Shaping a nanobody against Rhodococcus integration host factor

A lone histidine stands out on one face of the actinobacterial-type integration host factor from an unclassified Rhodococcus. It belongs to a largely helical surface where alanines, isoleucines and leucines mingle with charged and polar side chains. That surface is our target, and the binder is a nanobody.

The target sequence, possibly one domain of the protein: MADVPALTSEERAEAWAKAAAIRKARRDILLAVQTGQLTVSDVLEHAETNAIVSKTWVSALMKALPGADAVWASQILKELSIADNQRIGGLSAKQRQDLLGITTRRWDRGG

The starting nanobody: QVQLVESGGGSVQAGGSLRLSCAASGYTDFIGVMGWFRQAPGKEREGVAALIVLSNRTYYADSVKGRFTVSLDNAKNTVYLQMNSLKPEDTALYYCAASDSFQVDYSGVGDYAYWGQGTQVTVSA

A model of the two together, with the target as the first chain:
């Protein structure tokens, strides 16, 4: 086993910077959804391949959609049997497809 | 910490084709945009093409539109620039770049945080 002593100040700073970059990237992804630069489909296609997407709450994604609010998001998750604390990476294939269907129909109607 | 390594540069006659590759390693999950830039002698670095990683939506400079194609292989974290119908004016040092944001000027050098060392492309008349 490699000796892993207490983190140096450089190592602590790197860890803090990585955490901040991850939080910023998640916020940027959700903002891109809100502005239409990314679709729900774009995000869900990376549910198992991008760790930032995978660890993002489904509720946060739903609330990012234009015109969405917390009440609507909660109702959709309940209808689809998706837990309030469900992360995108934990969605089954069926849940993912159902979520796409509902969000695509809302988007197609132009609000 | 993202490292970008370009390859595929070389010399070709006008009308020929080259394919550049850019392999990304490190903390690649937060990369939002991958871009290709070029710099000819005596000129400023200019944007050539860009790709939004999560959507694969692409953008091109007018001077290369229809001739160059950018694409992404997610499994290899590798972006490609297929350059067809090359002209002597395409001669330049080509750079791969990456941004940790989706809110970027795709041609803006200052919006990209990570850069490769560059690969030379030379197109002879």
């Amino acid at each position: 086993m490699a000796d892993v002593p207490a983190l140096t100040s450089e190592e602590r700073a790197e860890a803090w910077a990585k955490a901040a970059a991850i939080r910023k990237a998640r916020r940027d992804i959700l903002l891109a959804v809100q502005t239409g630069q990314l679709t729900v489909s774009d995000v869900l296609e990376h549910a198992e391949t991008n760790a930032i997407v995978s660890k993002t709450w489904v509720s946060a994604l739903m609330k990012a959609l234009p015109g969405a609010d917390a009440v609507w998001a909660s109702q959709i998750l309940k209808e689809l049997s998706i837990a309030d604390n469900q992360r995108i990476g934990g969605l089954s294939a069926k849940q993912r497809q159902d979520l796409l269907g509902i969000t695509t129909r809302r988007w197609d109607r132009g609000g | 910490q993202v490292q970008l390594v370009e390859s595929g540069g070389g010399s070709v006659q006008a009308g020929g084709s080259l394919r550049l590759s850019c392999a990304a390693s490190g903390y690649t999950d937060f990369i939002g945009v991958m871009g290709w830039f070029r710099q000819a002698p005596g000129k400023e670095r200019e944007g050539v093409a860009a790709l939004i990683v999560l959507s694969n939506r692409t953008y091109y400079a007018d001077s290369v539109k229809g001739r160059f194609t950018v694409s992404l292989d997610n499994a290899k974290n590798t972006v490609y620039l297929q350059m067809n119908s090359l002209k002597p004016e395409d001669t330049a040092l080509y750079y791969c770049a990456a941004s940790d944001s989706f809110q970027v000027d795709y041609s803006g050098v200052g919006d990209y945080a990570y850069w490769g060392q560059g690969t030379q492309v030379t197109v002879s008349a």

Numbering runs sequentially along each chain and follows no antibody scheme. Structures and outcomes alike are computed, not measured, with each change judged by how a model rates the predicted interface. Every round alters the best design so far, called the template. Substitutions are always in the nanobody, whose three binding loops are CDR1, CDR2 and CDR3.

What happens with S55->Q in CDR2 and F102->Y in CDR3? The pair ranks far lower. In the template, S55 rests against the target's D42, while F102 lies across target residues D28, I29, A32 and L38. Both side chains grow, and the model can no longer place the nanobody with confidence. This round cannot tell us which is responsible.

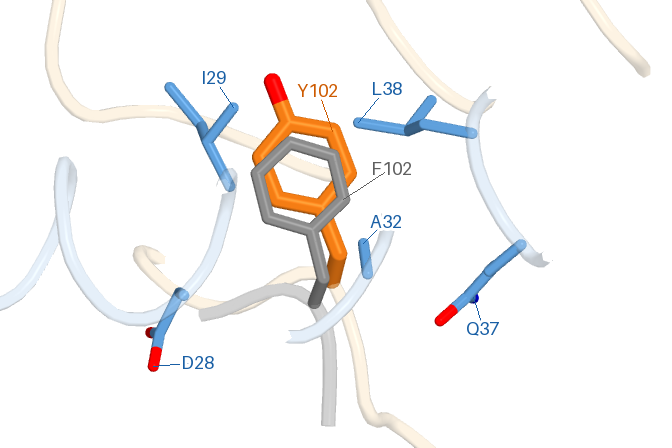
F102->Y beside the target's D28, I29, A32, Q37 and L38, with the old side chain gray, the new one orange and target residues blue. Throughout, dashed lines are the polar contacts of just the one model drawn; the text goes by what most predictions agree on, which may be fewer bonds.

How does S55->R fare alone? It is predicted to diminish binding sharply. An arginine beside the target's D42 might look like a ready salt bridge, but no reliable pose emerges. The spot that accommodates serine may be too tight for a long side chain, whatever its charge.

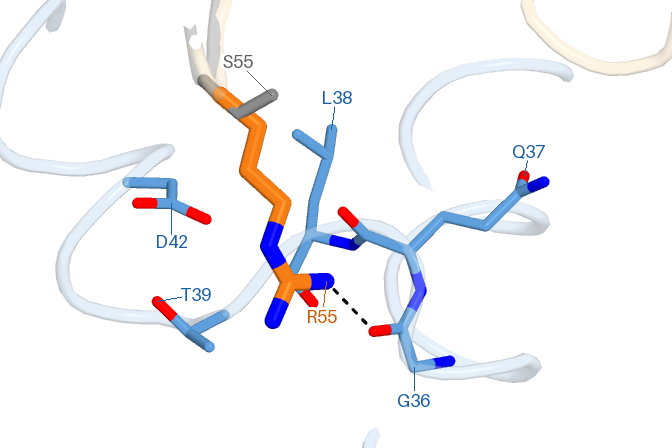
S55->R with the target's G36, Q37, L38, T39 and D42.

And the neighboring CDR2 position, with L54->T? The modelled interaction gets much weaker. L54 nestles among the target's I29, L38 and that histidine, H46. Threonine is shorter and more polar, so it probably cannot fill this greasy hollow, and the complex becomes uncertain.

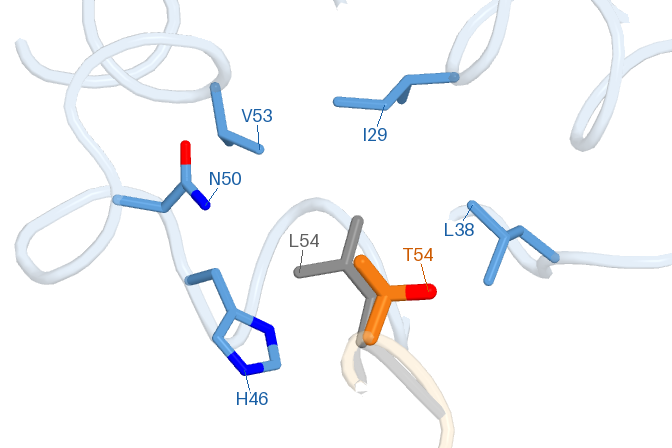
L54->T, laid onto the template's pose, with the target's I29, L38, H46, N50 and V53.

What about D29->G in CDR1 together with S55->M? This is expected to hurt badly, and the model finds no convincing arrangement. D29 hydrogen-bonds through its backbone to the target's N50 and lies against N50, A51 and I52. Glycine removes the side chain and may loosen the loop, while methionine puts more bulk next to the target's D42. Either could be the cause.

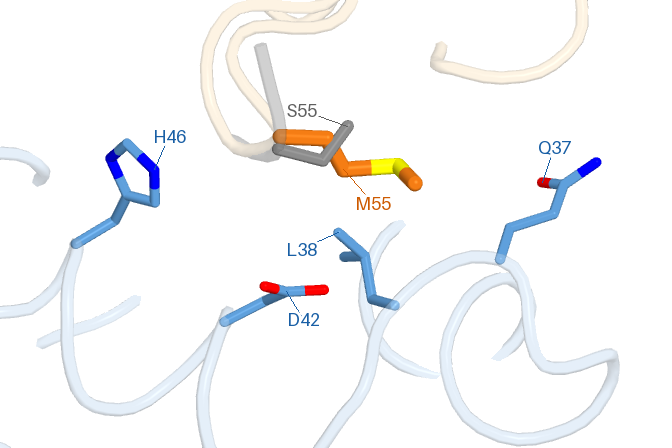
S55->M with the target's Q37, L38, D42 and H46.

Where do two CDR3 substitutions, D100->P and Y106->K, leave the design? It ranks lower, without a trustworthy pose. D100 makes a salt bridge and a backbone hydrogen bond with the target's K24, whereas Y106 only grazes the target's Q37. Proline removes a negative charge and constrains the backbone, and lysine adds a positive charge, but their effects cannot be separated.

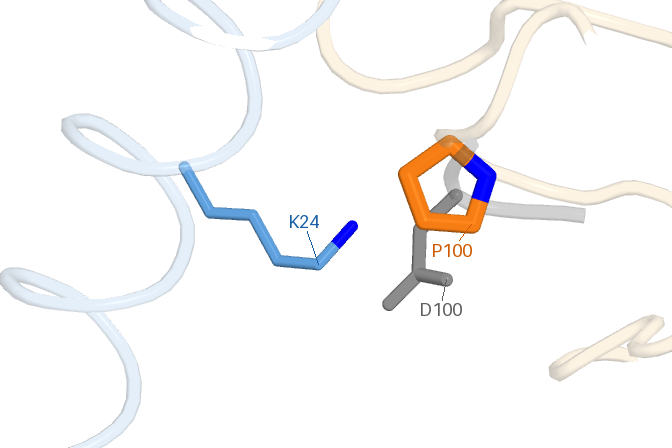
D100->P with the target's K24.

What comes of pairing I52->V in CDR2 with F102->Y? The modelled interaction gets stronger, and this becomes the template. V52 brushes the target's L38 just as isoleucine did. Y102 keeps the ring against the target's I29, A32 and L38, loses the close contact with D28 and gains a backbone hydrogen bond to Q37. The visible change is at the tyrosine, though valine may share the credit. Since tyrosine is tolerated here, S55->Q becomes the likelier problem in the first round.

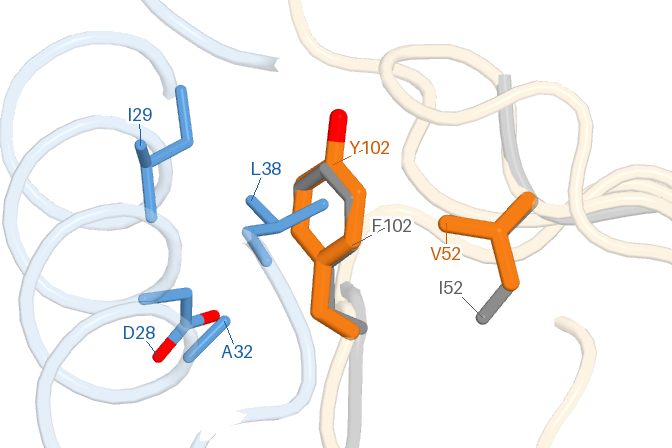
F102->Y and I52->V with the target's D28, I29, A32 and L38.

How does the model respond to Y27->F in CDR1 plus L54->Q? Predicted binding drops steeply, and the placement is no longer dependable. Y27 leans on the target's K18, and phenylalanine keeps its ring but drops the hydroxyl. L54 now touches the target's V53 as well as I29, L38 and H46, with a backbone hydrogen bond to H46. A polar amide among those residues is the natural suspect, although Y27->F is not tested alone.

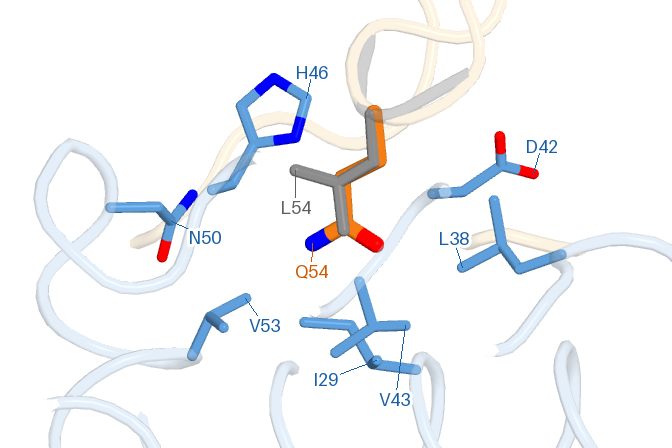
L54->Q, laid onto the template's pose, with the target's I29, L38, D42, V43, H46, N50 and V53.

What does S55->W do? It ranks far below the template. Serine's snug contact with the target's D42 gives way to an unresolved complex. Tryptophan and arginine differ greatly in chemistry but are both large, which points to limited room at this position.

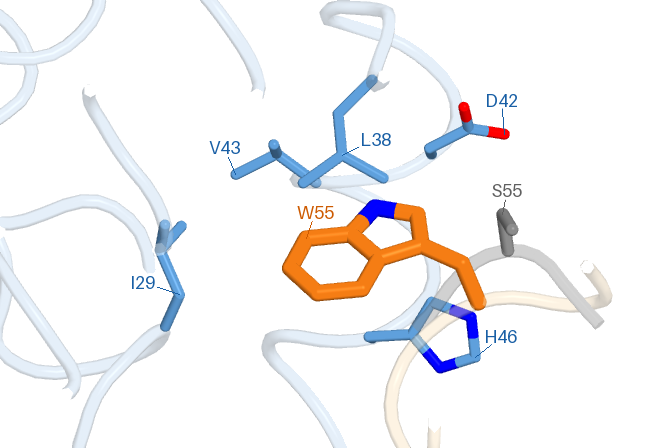
S55->W with the target's I29, L38, D42, V43 and H46.

How about D29->S with Y106->T? The two are expected to hurt. S29 retains the backbone hydrogen bond to the target's N50 and the contact with its I52. However, it loses aspartate's packing against N50 and its hydrogen bond to the backbone of the target's A51. T106 gives up tyrosine's faint touch on the target's Q37. The losses at position 29 look more substantial, but both may count.

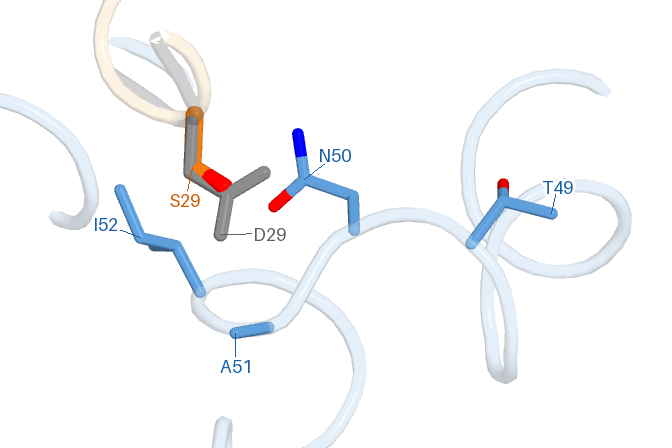
D29->S with the target's T49, N50, A51 and I52.

What follows from T28->I and F30->S, both in CDR1? The ranking stays about level, so the template is unchanged. Position 28 has no lasting contact with either side chain. F30 covers the target's A21 and I52, while serine only skims A25 and I52. Losing a whole ring at so little cost suggests that it contributes less than its size implies.

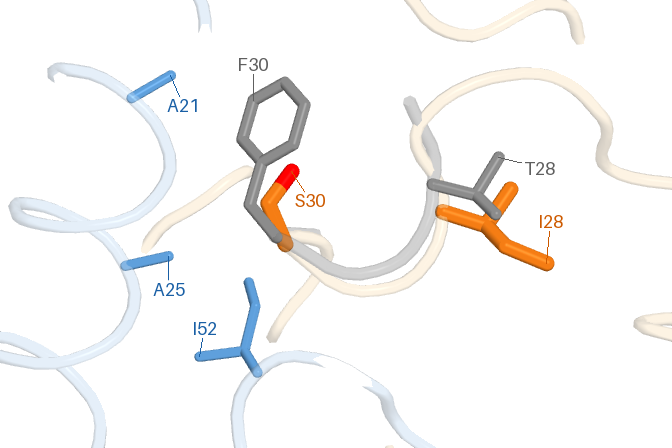
F30->S and T28->I with the target's A21, A25 and I52.

And F30->A combined with V53->T in CDR2? This is predicted to boost binding, and both substitutions pass into the template. Like serine, A30 trades the ring's contacts for a light touch on the target's A25 and I52. T53 grazes the target's H46 as valine did. These contacts do not explain the gain, and neither substitution can claim it alone.

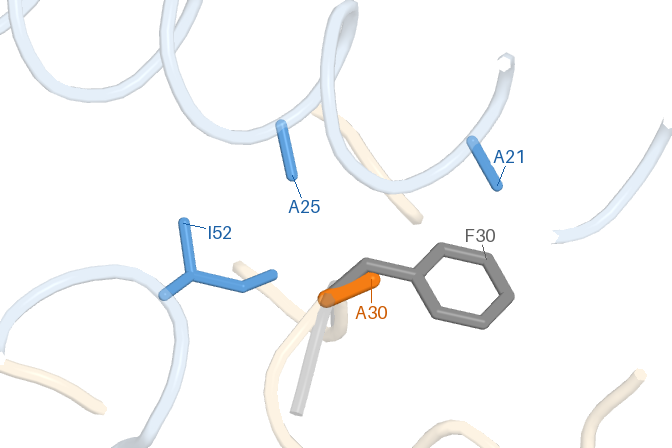
F30->A with the target's A21, A25 and I52.

What is the effect of L54->D alongside S101->R in CDR3? The modelled interaction weakens greatly, leaving no credible pose. Aspartate would push a charge among the target's I29, L38 and H46, where leucine fits. S101 sits lightly by the target's K24 and D28, so arginine could meet repulsion as well as attraction. Its own effect is hidden by the change at 54.

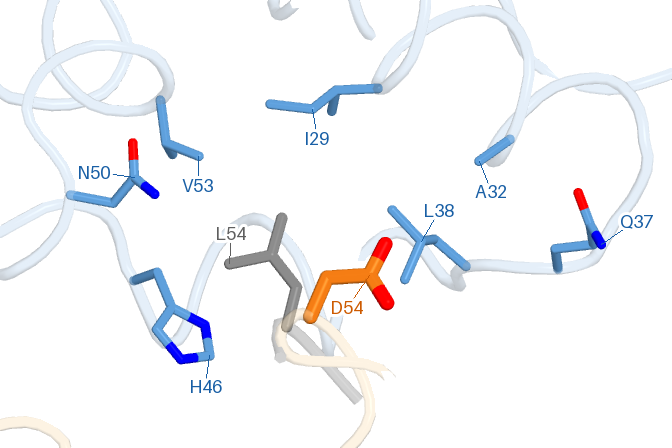
L54->D, laid onto the template's pose, with the target's I29, A32, Q37, L38, H46, N50 and V53.

How do the same positions take L54->R and S101->H? This pair also ranks far lower, and the docking is uncertain. Histidine brings a ring to serine's place near the target's K24 and D28, with unknown effect. Arginine brings length and charge to leucine's hollow. Every polar replacement at 54, of either charge or none, accompanies a large drop, consistent with a need for nonpolar packing.

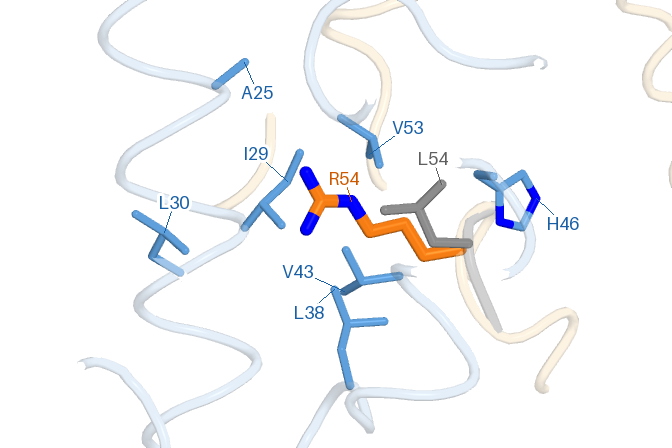
L54->R, laid onto the template's pose, with the target's A25, I29, L30, L38, V43, H46 and V53.

What about D100->L by itself? It is expected to help, and it joins the template. The salt bridge and backbone hydrogen bond with the target's K24 disappear, and leucine merely brushes the target's D28. Meanwhile, the nanobody's Y27 gains a hydrogen bond to the backbone of the target's K18 and a contact with A21. Perhaps the nanobody settles differently, or benefits from removing an acid near D28. The salt bridge is evidently dispensable, so the earlier decline with D100->P more plausibly reflects proline's rigidity or the accompanying Y106->K.

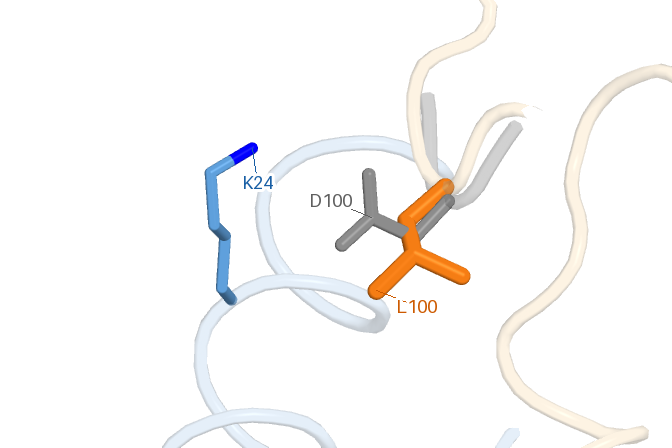
D100->L with the target's K24.

What do G32->A and M34->L in CDR1 bring? Predicted binding is essentially unchanged, and the template stays. Neither position makes steady contact with the target before or after, which fits the small effect of these conservative substitutions.

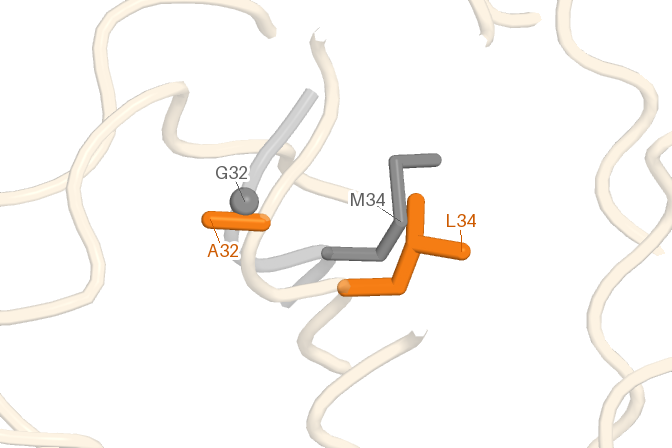
G32->A and M34->L, with no target residue close enough to be drawn.

How does Y27->D with S55->Q turn out? The modelled interaction is far weaker, with no well-defined complex. Y27 now lies along the target's A17, K18 and A21 and hydrogen-bonds to the backbone at E14 and K18. Aspartate lacks the ring and the reach for that role. But glutamine again enlarges position 55 beside the target's D42, so the loss cannot be pinned on position 27.

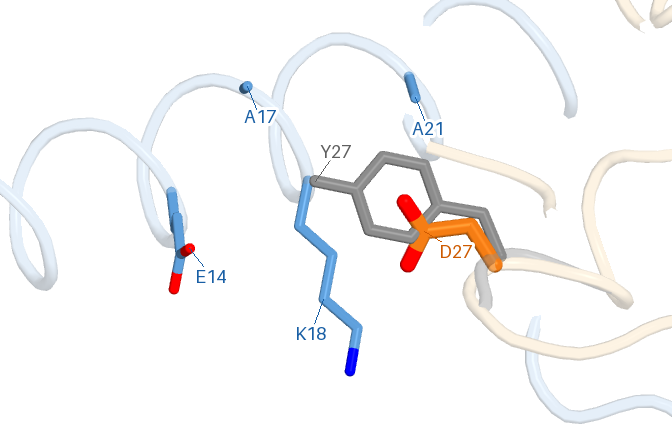
Y27->D, laid onto the template's pose, with the target's E14, A17, K18 and A21.

The best design overall carries F30->A, I52->V, V53->T, D100->L and F102->Y. It ranks far higher than the start, although its predicted interface is only moderately confident.

Its sequence: QVQLVESGGGSVQAGGSLRLSCAASGYTDAIGVMGWFRQAPGKEREGVAALVTLSNRTYYADSVKGRFTVSLDNAKNTVYLQMNSLKPEDTALYYCAASLSYQVDYSGVGDYAYWGQGTQVTVSA

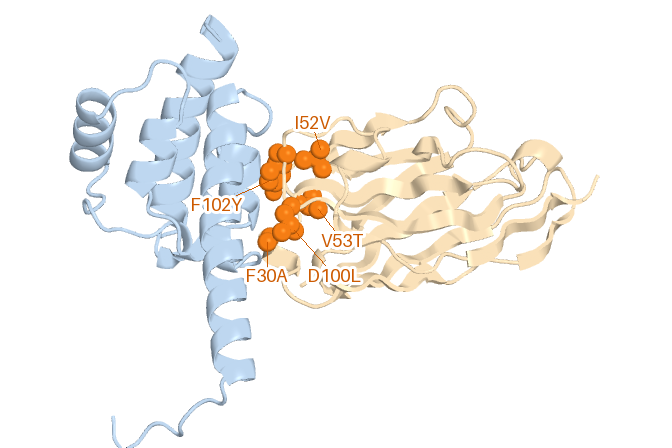
The final complex, with the target pale blue, the nanobody pale orange and side chains that differ from the start as orange spheres.

So what does this target want? The predictions most clearly favor leucine at nanobody position 54, tucked among the target's I29, L38, H46 and V53, and a small serine at 55 against the target's D42. They argue against polar or charged side chains at 54 and larger ones at 55. In CDR3, they favor an aromatic ring at 102, tyrosine in the best design, across the target's D28, I29, A32 and L38. Both Y102 and Q103 hydrogen-bond to the target's Q37, though position 103 is never varied.

In CDR1, the predictions support keeping Y27 along the target's helix from E14 to A21 and D29 against the target's N50, A51 and I52, with the caveat that neither is changed in isolation. Position 30 can be small. At 100, they prefer leucine to aspartate, even at the cost of a salt bridge to the target's K24.